Mutating a minibinder against a bacterial PIN domain nuclease

The starting design is a 94-residue helical minibinder that rests its second helix against a bacterial PIN domain nuclease.

Target sequence: MIYLTDTNVLLGAVYRADARYSSVQVAVHKLWASGHELQTTFQNFAEFWNVSTRPANRNGFGNTSAQTDTSLRYIESLFPLLPDSPDVYPVWRQLVAKYKVLGVQVHDARLVAAMIAHNVKHILTFNVTDFQRYTDEGIEVVNPATV

Starting design: DDALDHLVKKDEKLDKTDGKDKEKKKRNTRQAIRLKIFEEIQELAEEAKKKGKKEEIEKYAKKLLKYAKKYGGEGKESDIKDIEEILEELKKNN

Co-folded model of the target and the binder:
Amino acid sequence: MIYLTDTNVLLGAVYRADARYSSVQVAVHKLWASGHELQTTFQNFAEFWNVSTRPANRNGFGNTSAQTDTSLRYIESLFPLLPDSPDVYPVWRQLVAKYKVLGVQVHDARLVAAMIAHNVKHILTFNVTDFQRYTDEGIEVVNPATV
Amino acid sequence: DDALDHLVKKDEKLDKTDGKDKEKKKRNTRQAIRLKIFEEIQELAEEAKKKGKKEEIEKYAKKLLKYAKKYGGEGKESDIKDIEEILEELKKNN
């Protein structure tokens, strides 16, 4: 099966100082060993860069752009991108209306729209609460800690 | 130790197979090898700081270097550099 790998899992896969590092290593290896595929999106890579370069006192990793470039090249070798699709916008537009999505929640809805457009049923994320309402769309939310 | 060798043996066994799932299985196995090398580099760097078991650390670092060169993807040069730094640190400690 294909899992969409959320940004917080990508960060935990490469930054050993992240508290979730060990959980991500275990989960990723188990899923690969079971024959699953772990993919991600352009949105997740953009968010990865944002968080990696954000100052530590603003909940970032405080990395330079050069350090972040090195880390992202590594992540790119492990997690292929789902391709862009013209179907994402119409699905997202329906989701934000249906679930009355507010503010920054639009970004999670966009990931769900990408999953629907690509027929991806599983998302690997620590933000279980933020995606729970979308289980009615036929997605399964998987916490790395439970894998 | 045994986990990385197991993955490498799995990849080598897949080289001898034919099947439409072969390429997916090799991709997953090689992704797992790359991530395991990354994890073990970090562990080995910490062991090298403890200044014990120098010969065991050196032997394993050379093994990791071989696998990083063979299986490394876009980021293999960073792994190679990290392993070479471990080997250089071991030379400084008598």
């Amino acid at each position: 099966m294909i899992y969409l790998t959320d940004t917080n899992v990508l960060l935990g896969a490469v930054y050993r100082a992240d508290a979730r590092y060990s959980s991500v290593q275990v989960a990723v290896h188990k899923l690969w060993a079971s024959g699953h595929e772990l993919q991600t999106t352009f949105q997740n890579f953009a968010e990865f860069w944002n968080v990696s370069t954000r100052p530590a006192n603003r909940n970032g990793f405080g990395n330079t752009s050069a350090q972040t470039d090195t880390s992202l090249r590594y992540i790119e070798s492990l997690f292929p991108l789902l391709p862009d699709s013209p179907d994402v916008y119409p699905v997202w537009r329906q989701l934000v209306a249906k679930y009355k999505v507010l503010g920054v929640q639009v970004h999670d809805a966009r990931l769900v729209a990408a999953m629907i457009a690509h027929n991806v049923k599983h998302i690997l994320t620590f933000n279980v609460t933020d995606f729970q309402r979308y289980t009615d769309e036929g997605i399964e939310v998987v916490n790395p800690a439970t894998v | 130790d045994d986990a990385l060798d197991h993955l490498v043996k799995k990849d080598e066994k897949l080289d001898k197979t034919d099947g439409k799932d072969k390429e997916k299985k090799k991709r997953n196995t090689r992704q797992a090898i790359r991530l395991k090398i990354f994890e073990e580099i970090q562990e080995l760097a910490e062991e090298a700081k403890k200044k014990g078991k120098k010969e065991e650390i050196e032997k394993y670092a050379k093994k990791l270097l071989k696998y990083a060169k063979k299986y490394g993807g876009e980021g293999k040069e960073s792994d190679i550099k990290d392993i070479e730094e471990i080997l250089e640190e071991l030379k400084k400690n008598n």

In the middle of that helix, the binder's L35 sits among the target's Q25, V28, H29, W32 and Y74, while its N28, Q31 and A32 gather around the target's W32. Toward one end, the binder's K24 and R27 form salt bridges with the target's E37; toward the other, its F38 and Q42 reach the target's V14 and R16.

All structures and binding changes here are computed predictions, not experimental observations. Each mutant is built from the best design so far, the incumbent, and compared with it.

The first mutant changes F to N at position 38, and calculations indicate that this favors complex formation. The phenylalanine touched the target's V14 and Y74; asparagine keeps only Y74, and the binder's K24 loses its salt bridge to the target's E37. These losses do not explain the gain, though a smaller, polar side chain may fit more comfortably here. N38 is carried forward.

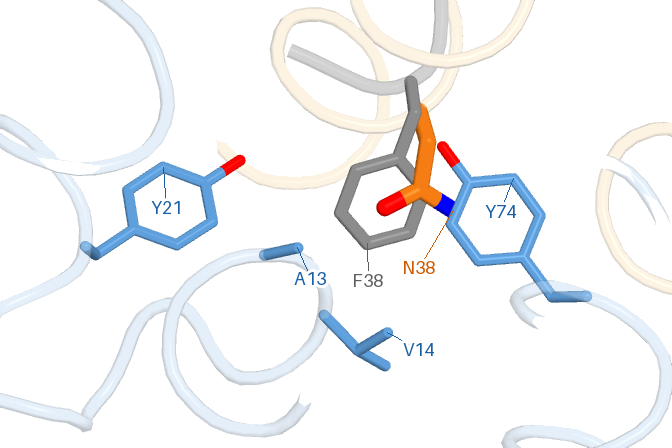
F to N at position 38 near the target's V14 and Y74, with the old side chain gray, the new one orange and target residues blue. Each close-up shows one of several predicted models, with close polar atoms joined by dashes; only those that persist from model to model count as bonds in the text.

Changing N to K at position 28 is predicted to reduce binding sharply. The asparagine lay against the target's W32 and hydrogen-bonded to the backbone of W32 and H36. With lysine, the model finds no reliable placement for the binder. A long, flexible side chain probably cannot reproduce the short amide's bonding geometry.

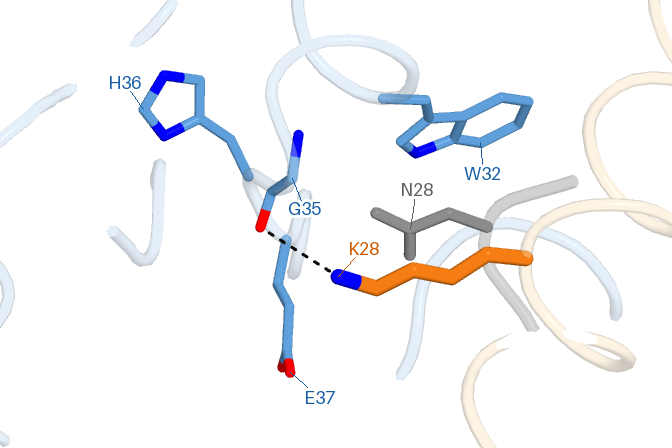
N to K at position 28, beside the target's W32, G35, H36 and E37.

With E to V at position 39, predicted affinity declines steeply. The glutamate rested against the target's Y21 and Q25, and the mutant's binding position is uncertain. Valine is shorter, uncharged and less suited to a helix, and any of these differences could matter.

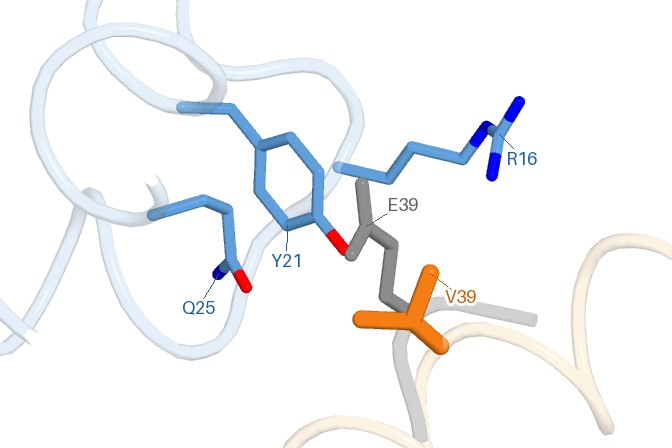
E to V at position 39, with the target's R16, Y21 and Q25.

The next mutant combines K to W at position 10, A to L at 32 and L to T at 35. Calculations indicate that the set strongly disfavors complex formation, and they yield no trustworthy arrangement. The binder's K10 only grazed the target's A33, but its A32 touched the target's W32 and its L35 filled the central hydrophobic patch. Lost leucine contacts or crowding at 32 are plausible causes, though the effects cannot be separated.

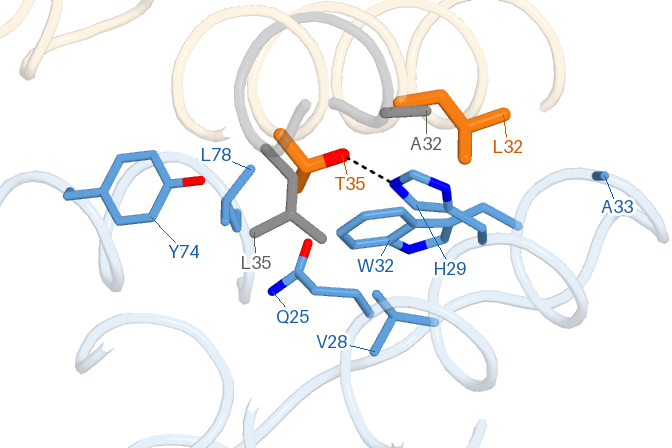
L to T at position 35 and A to L at 32, near the target's V28, H29, W32 and Y74.

Together, R to A at position 27, R to E at 34 and E to R at 39 greatly reduce predicted binding, again leaving the placement unresolved. Alanine cannot make the salt bridge that R27 made with the target's E37. The other mutations reverse charges where the binder met the target's Y74, through a backbone hydrogen bond at 34, and its Y21 and Q25, at 39. No single mutation can be blamed.

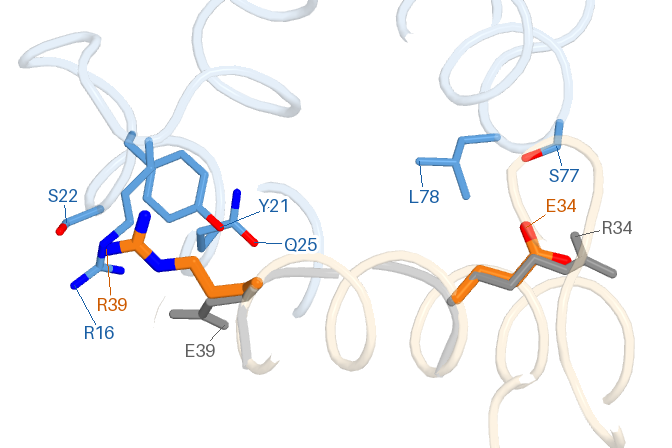
E to R at position 39 and R to E at 34, overlaid on the earlier design's pose near the target's Y21, Q25, S77 and L78.

For Q to K at position 31, predicted affinity improves. Like glutamine, lysine lies along the target's W32 and L78 and hydrogen-bonds to the L78 backbone, although the hydrogen bond to W32 disappears. Its positive tip may be a better partner for backbone oxygen at the end of this target helix. The mutant becomes the incumbent.

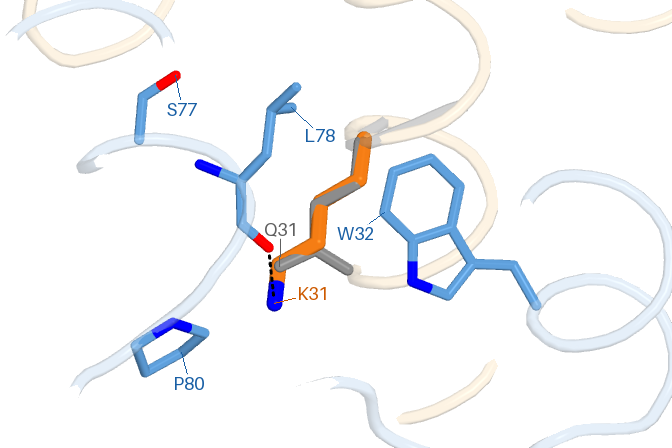
Q to K at position 31, with the target's W32, S77, L78 and P80.

Changing K to E at position 31 strongly disfavors complex formation in the calculations, and no dependable bound structure emerges. Glutamine and lysine can both donate a hydrogen bond to the target's L78 backbone. Charged glutamate cannot, and the backbone oxygen probably repels it.

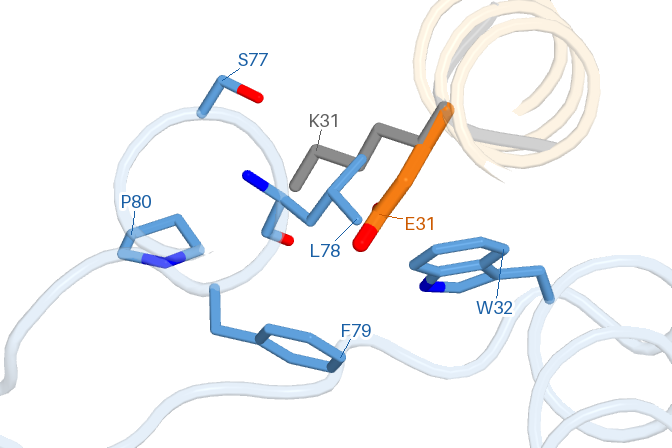
K to E at position 31, overlaid on the earlier design's pose beside the target's W32, L78 and P80.

Changing L to Y at position 35 reduces predicted binding by a large margin. Tyrosine keeps the leucine's partners and adds contact with the target's A13, including a backbone hydrogen bond. Elsewhere, the binder's E39 shifts from the target's Y21 to Q25, its R34 leaves the target's L78, and its Q42 loses a hydrogen bond to the target's V14 backbone. The larger ring appears to gain its contacts by unsettling its neighbors.

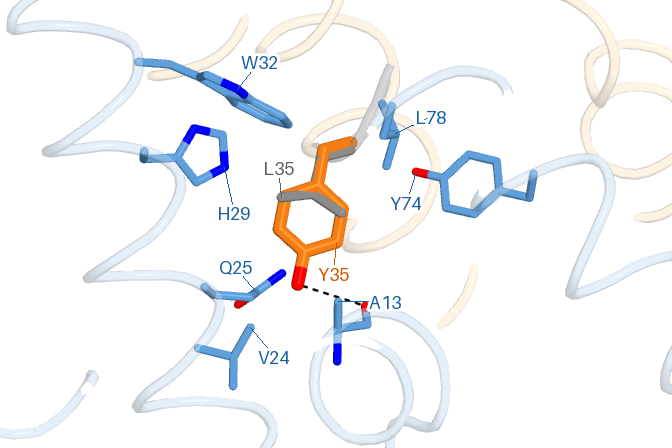
L to Y at position 35, among the target's A13, Q25, H29, W32, Y74 and L78.

With N to G at position 28, E to T at 39 and E to L at 74, predicted affinity falls sharply. Glycine gives up the hydrogen bonds to the target's W32 and H36 backbone, and the binder's L35 loses the target's Q25 and V28 while gaining A13. New contacts, including a hydrogen bond from T39 to the target's Y21 and L74 resting against the target's S77, evidently do not compensate. Losing N28 is a plausible cause, but it is not isolated here.

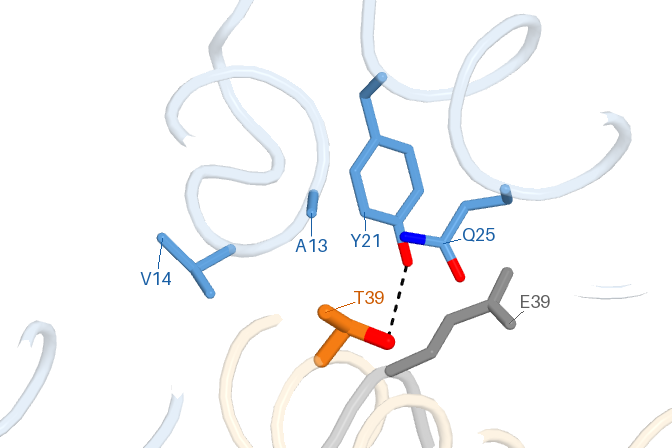
E to T at position 39, with the target's A13, V14, Y21 and Q25.

The next mutant changes A to S at position 32, G to V at 75 and S to D at 78, and calculations indicate that it favors complex formation. Serine trades contact with the target's W32 for a hydrogen bond to H29. In a binder loop where glycine made no lasting contact, valine meets the target's R73 and Y74. On the binder's fourth helix, aspartate presses against the target's T70, which serine only brushed, and forms a salt bridge with R73. The target's Y74 also gains a hydrogen bond from the binder's D79, while losing contact with its L35. The broader interface may explain the gain, but the credit belongs to the set, and all three mutations are kept.

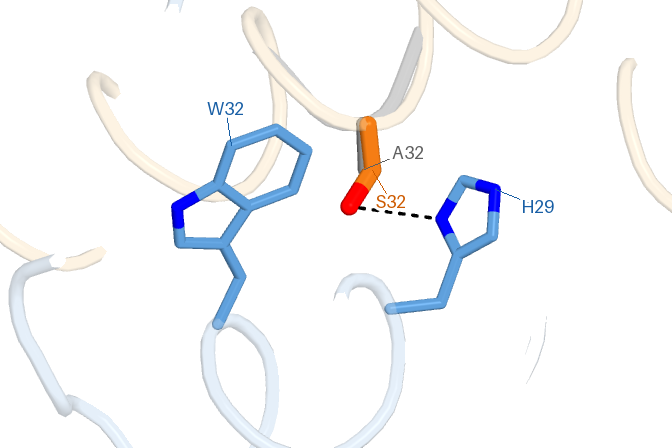
A to S at position 32, beside the target's H29 and W32.

Changing K to L at position 26 does essentially nothing to predicted binding. Although this position lies on the binding helix, neither side chain makes sustained contact with the target. The incumbent stays.

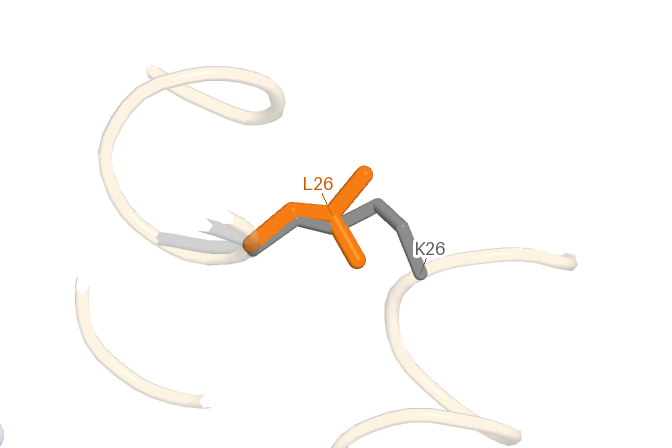
K to L at position 26, with no target residue near enough to draw.

For S to M at position 32, predicted affinity declines. Methionine touches the target's H29, W32 and A33 but gives up the hydrogen bond to H29, and the binder's L35 loses the target's V28 and L78. The extra bulk may lift the helix away from the central patch.

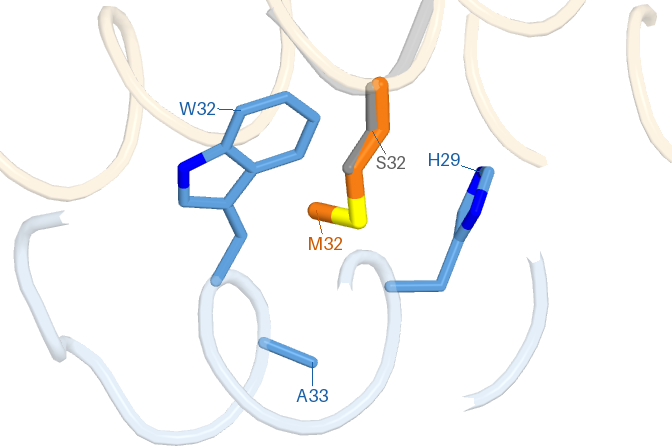
S to M at position 32, with the target's H29, W32 and A33.

Calculations indicate that K to A at position 31 disfavors complex formation. Alanine still touches the target's W32 but loses both the contact and the backbone hydrogen bond with L78, even as the binder's R27 gains a salt bridge to the target's E37. Alanine costs less than glutamate did, which suggests that an opposing charge is worse here than a missing hydrogen-bond donor.

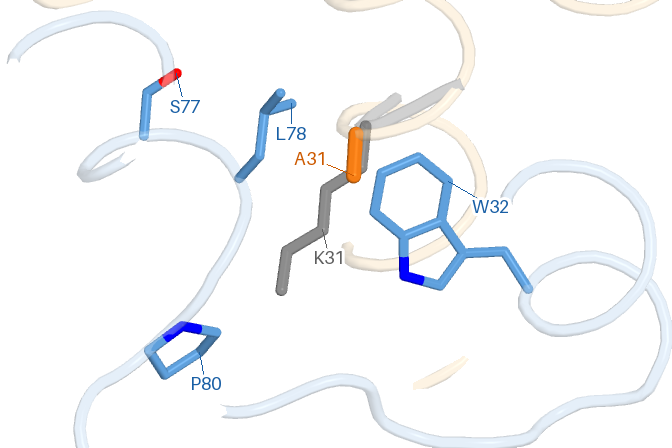
K to A at position 31, with the target's W32, S77, L78 and P80.

Changing L to I at position 65, in the binder's third helix, leaves predicted binding about the same. Neither residue engages the target consistently, and a backbone hydrogen bond that appears between the binder's R34 and the target's Y74 brings no clear benefit. L65 remains.

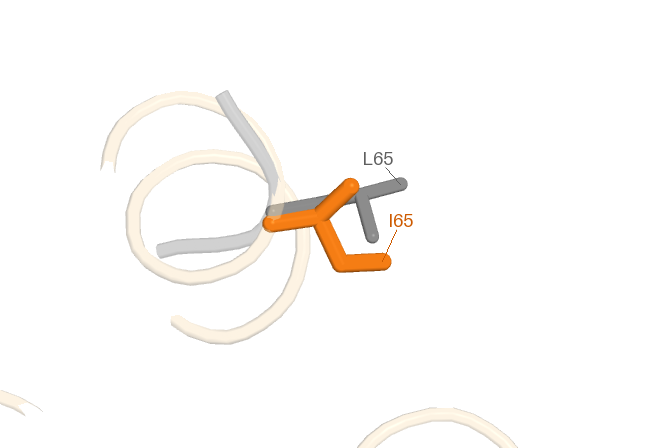
L to I at position 65, with no target residue near enough to draw.

For I to V at position 86, in the binder's fourth helix, predicted affinity holds steady. Neither side chain has a regular partner on the target. The binder's R34 and L35 gain backbone hydrogen bonds with the target's Y74, while its D79 loses its bond to that residue and its L35 leaves the target's L78. These shifts may cancel, and the incumbent stands.

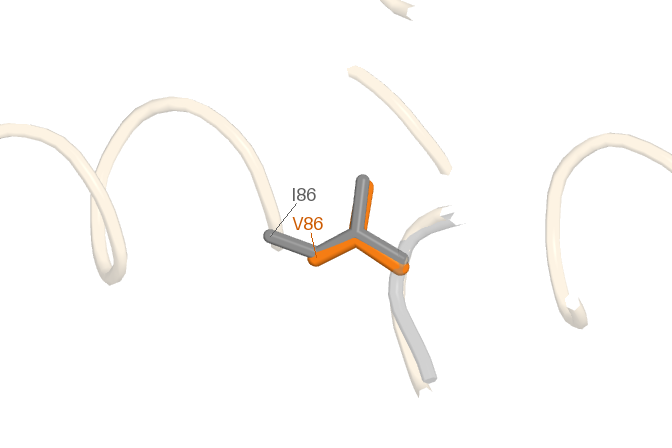
I to V at position 86, with no target residue near enough to draw.

The best design overall carries Q to K at position 31, A to S at 32, F to N at 38, G to V at 75 and S to D at 78. It is predicted to bind far better than the starting design, with a confidently modelled interface.

Final design: DDALDHLVKKDEKLDKTDGKDKEKKKRNTRKSIRLKINEEIQELAEEAKKKGKKEEIEKYAKKLLKYAKKYGGEVKEDDIKDIEEILEELKKNN

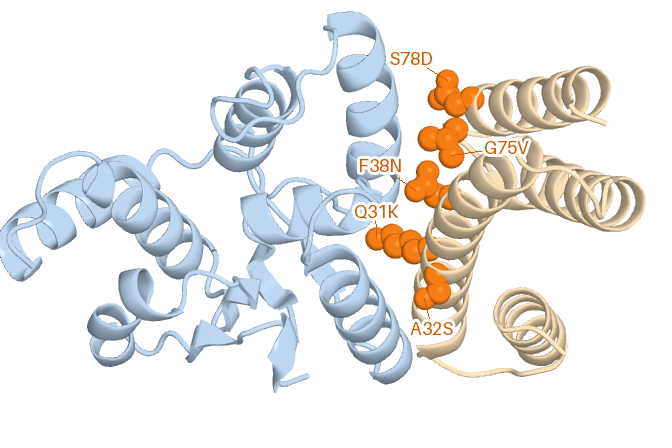
The final complex, with the target pale blue, the binder pale orange and side chains that differ from the start shown as orange spheres.

Against this target, the predictions favor a helix anchored by leucine at position 35, in the patch around the target's V28, W32 and L78. Beside it, they favor hydrogen-bond donors that reach the target's backbone: asparagine at 28 for W32 and H36, and a long, positive lysine at 31 for L78. Position 32 suits a small side chain, 38 prefers asparagine to phenylalanine, and 39 is best left as glutamate beside the target's Y21. Valine at 75 and aspartate at 78, favored together with serine at 32, extend the interface toward the target's T70, R73 and Y74. The binder's E43 and E46 also pair with the target's R16, though neither position is tested.

The predictions argue against lysine at 28, a negative charge or very short side chain at 31, added bulk at 32 or 35, and valine at 39. The mutations away from the interface, at 26, 65 and 86, offer little.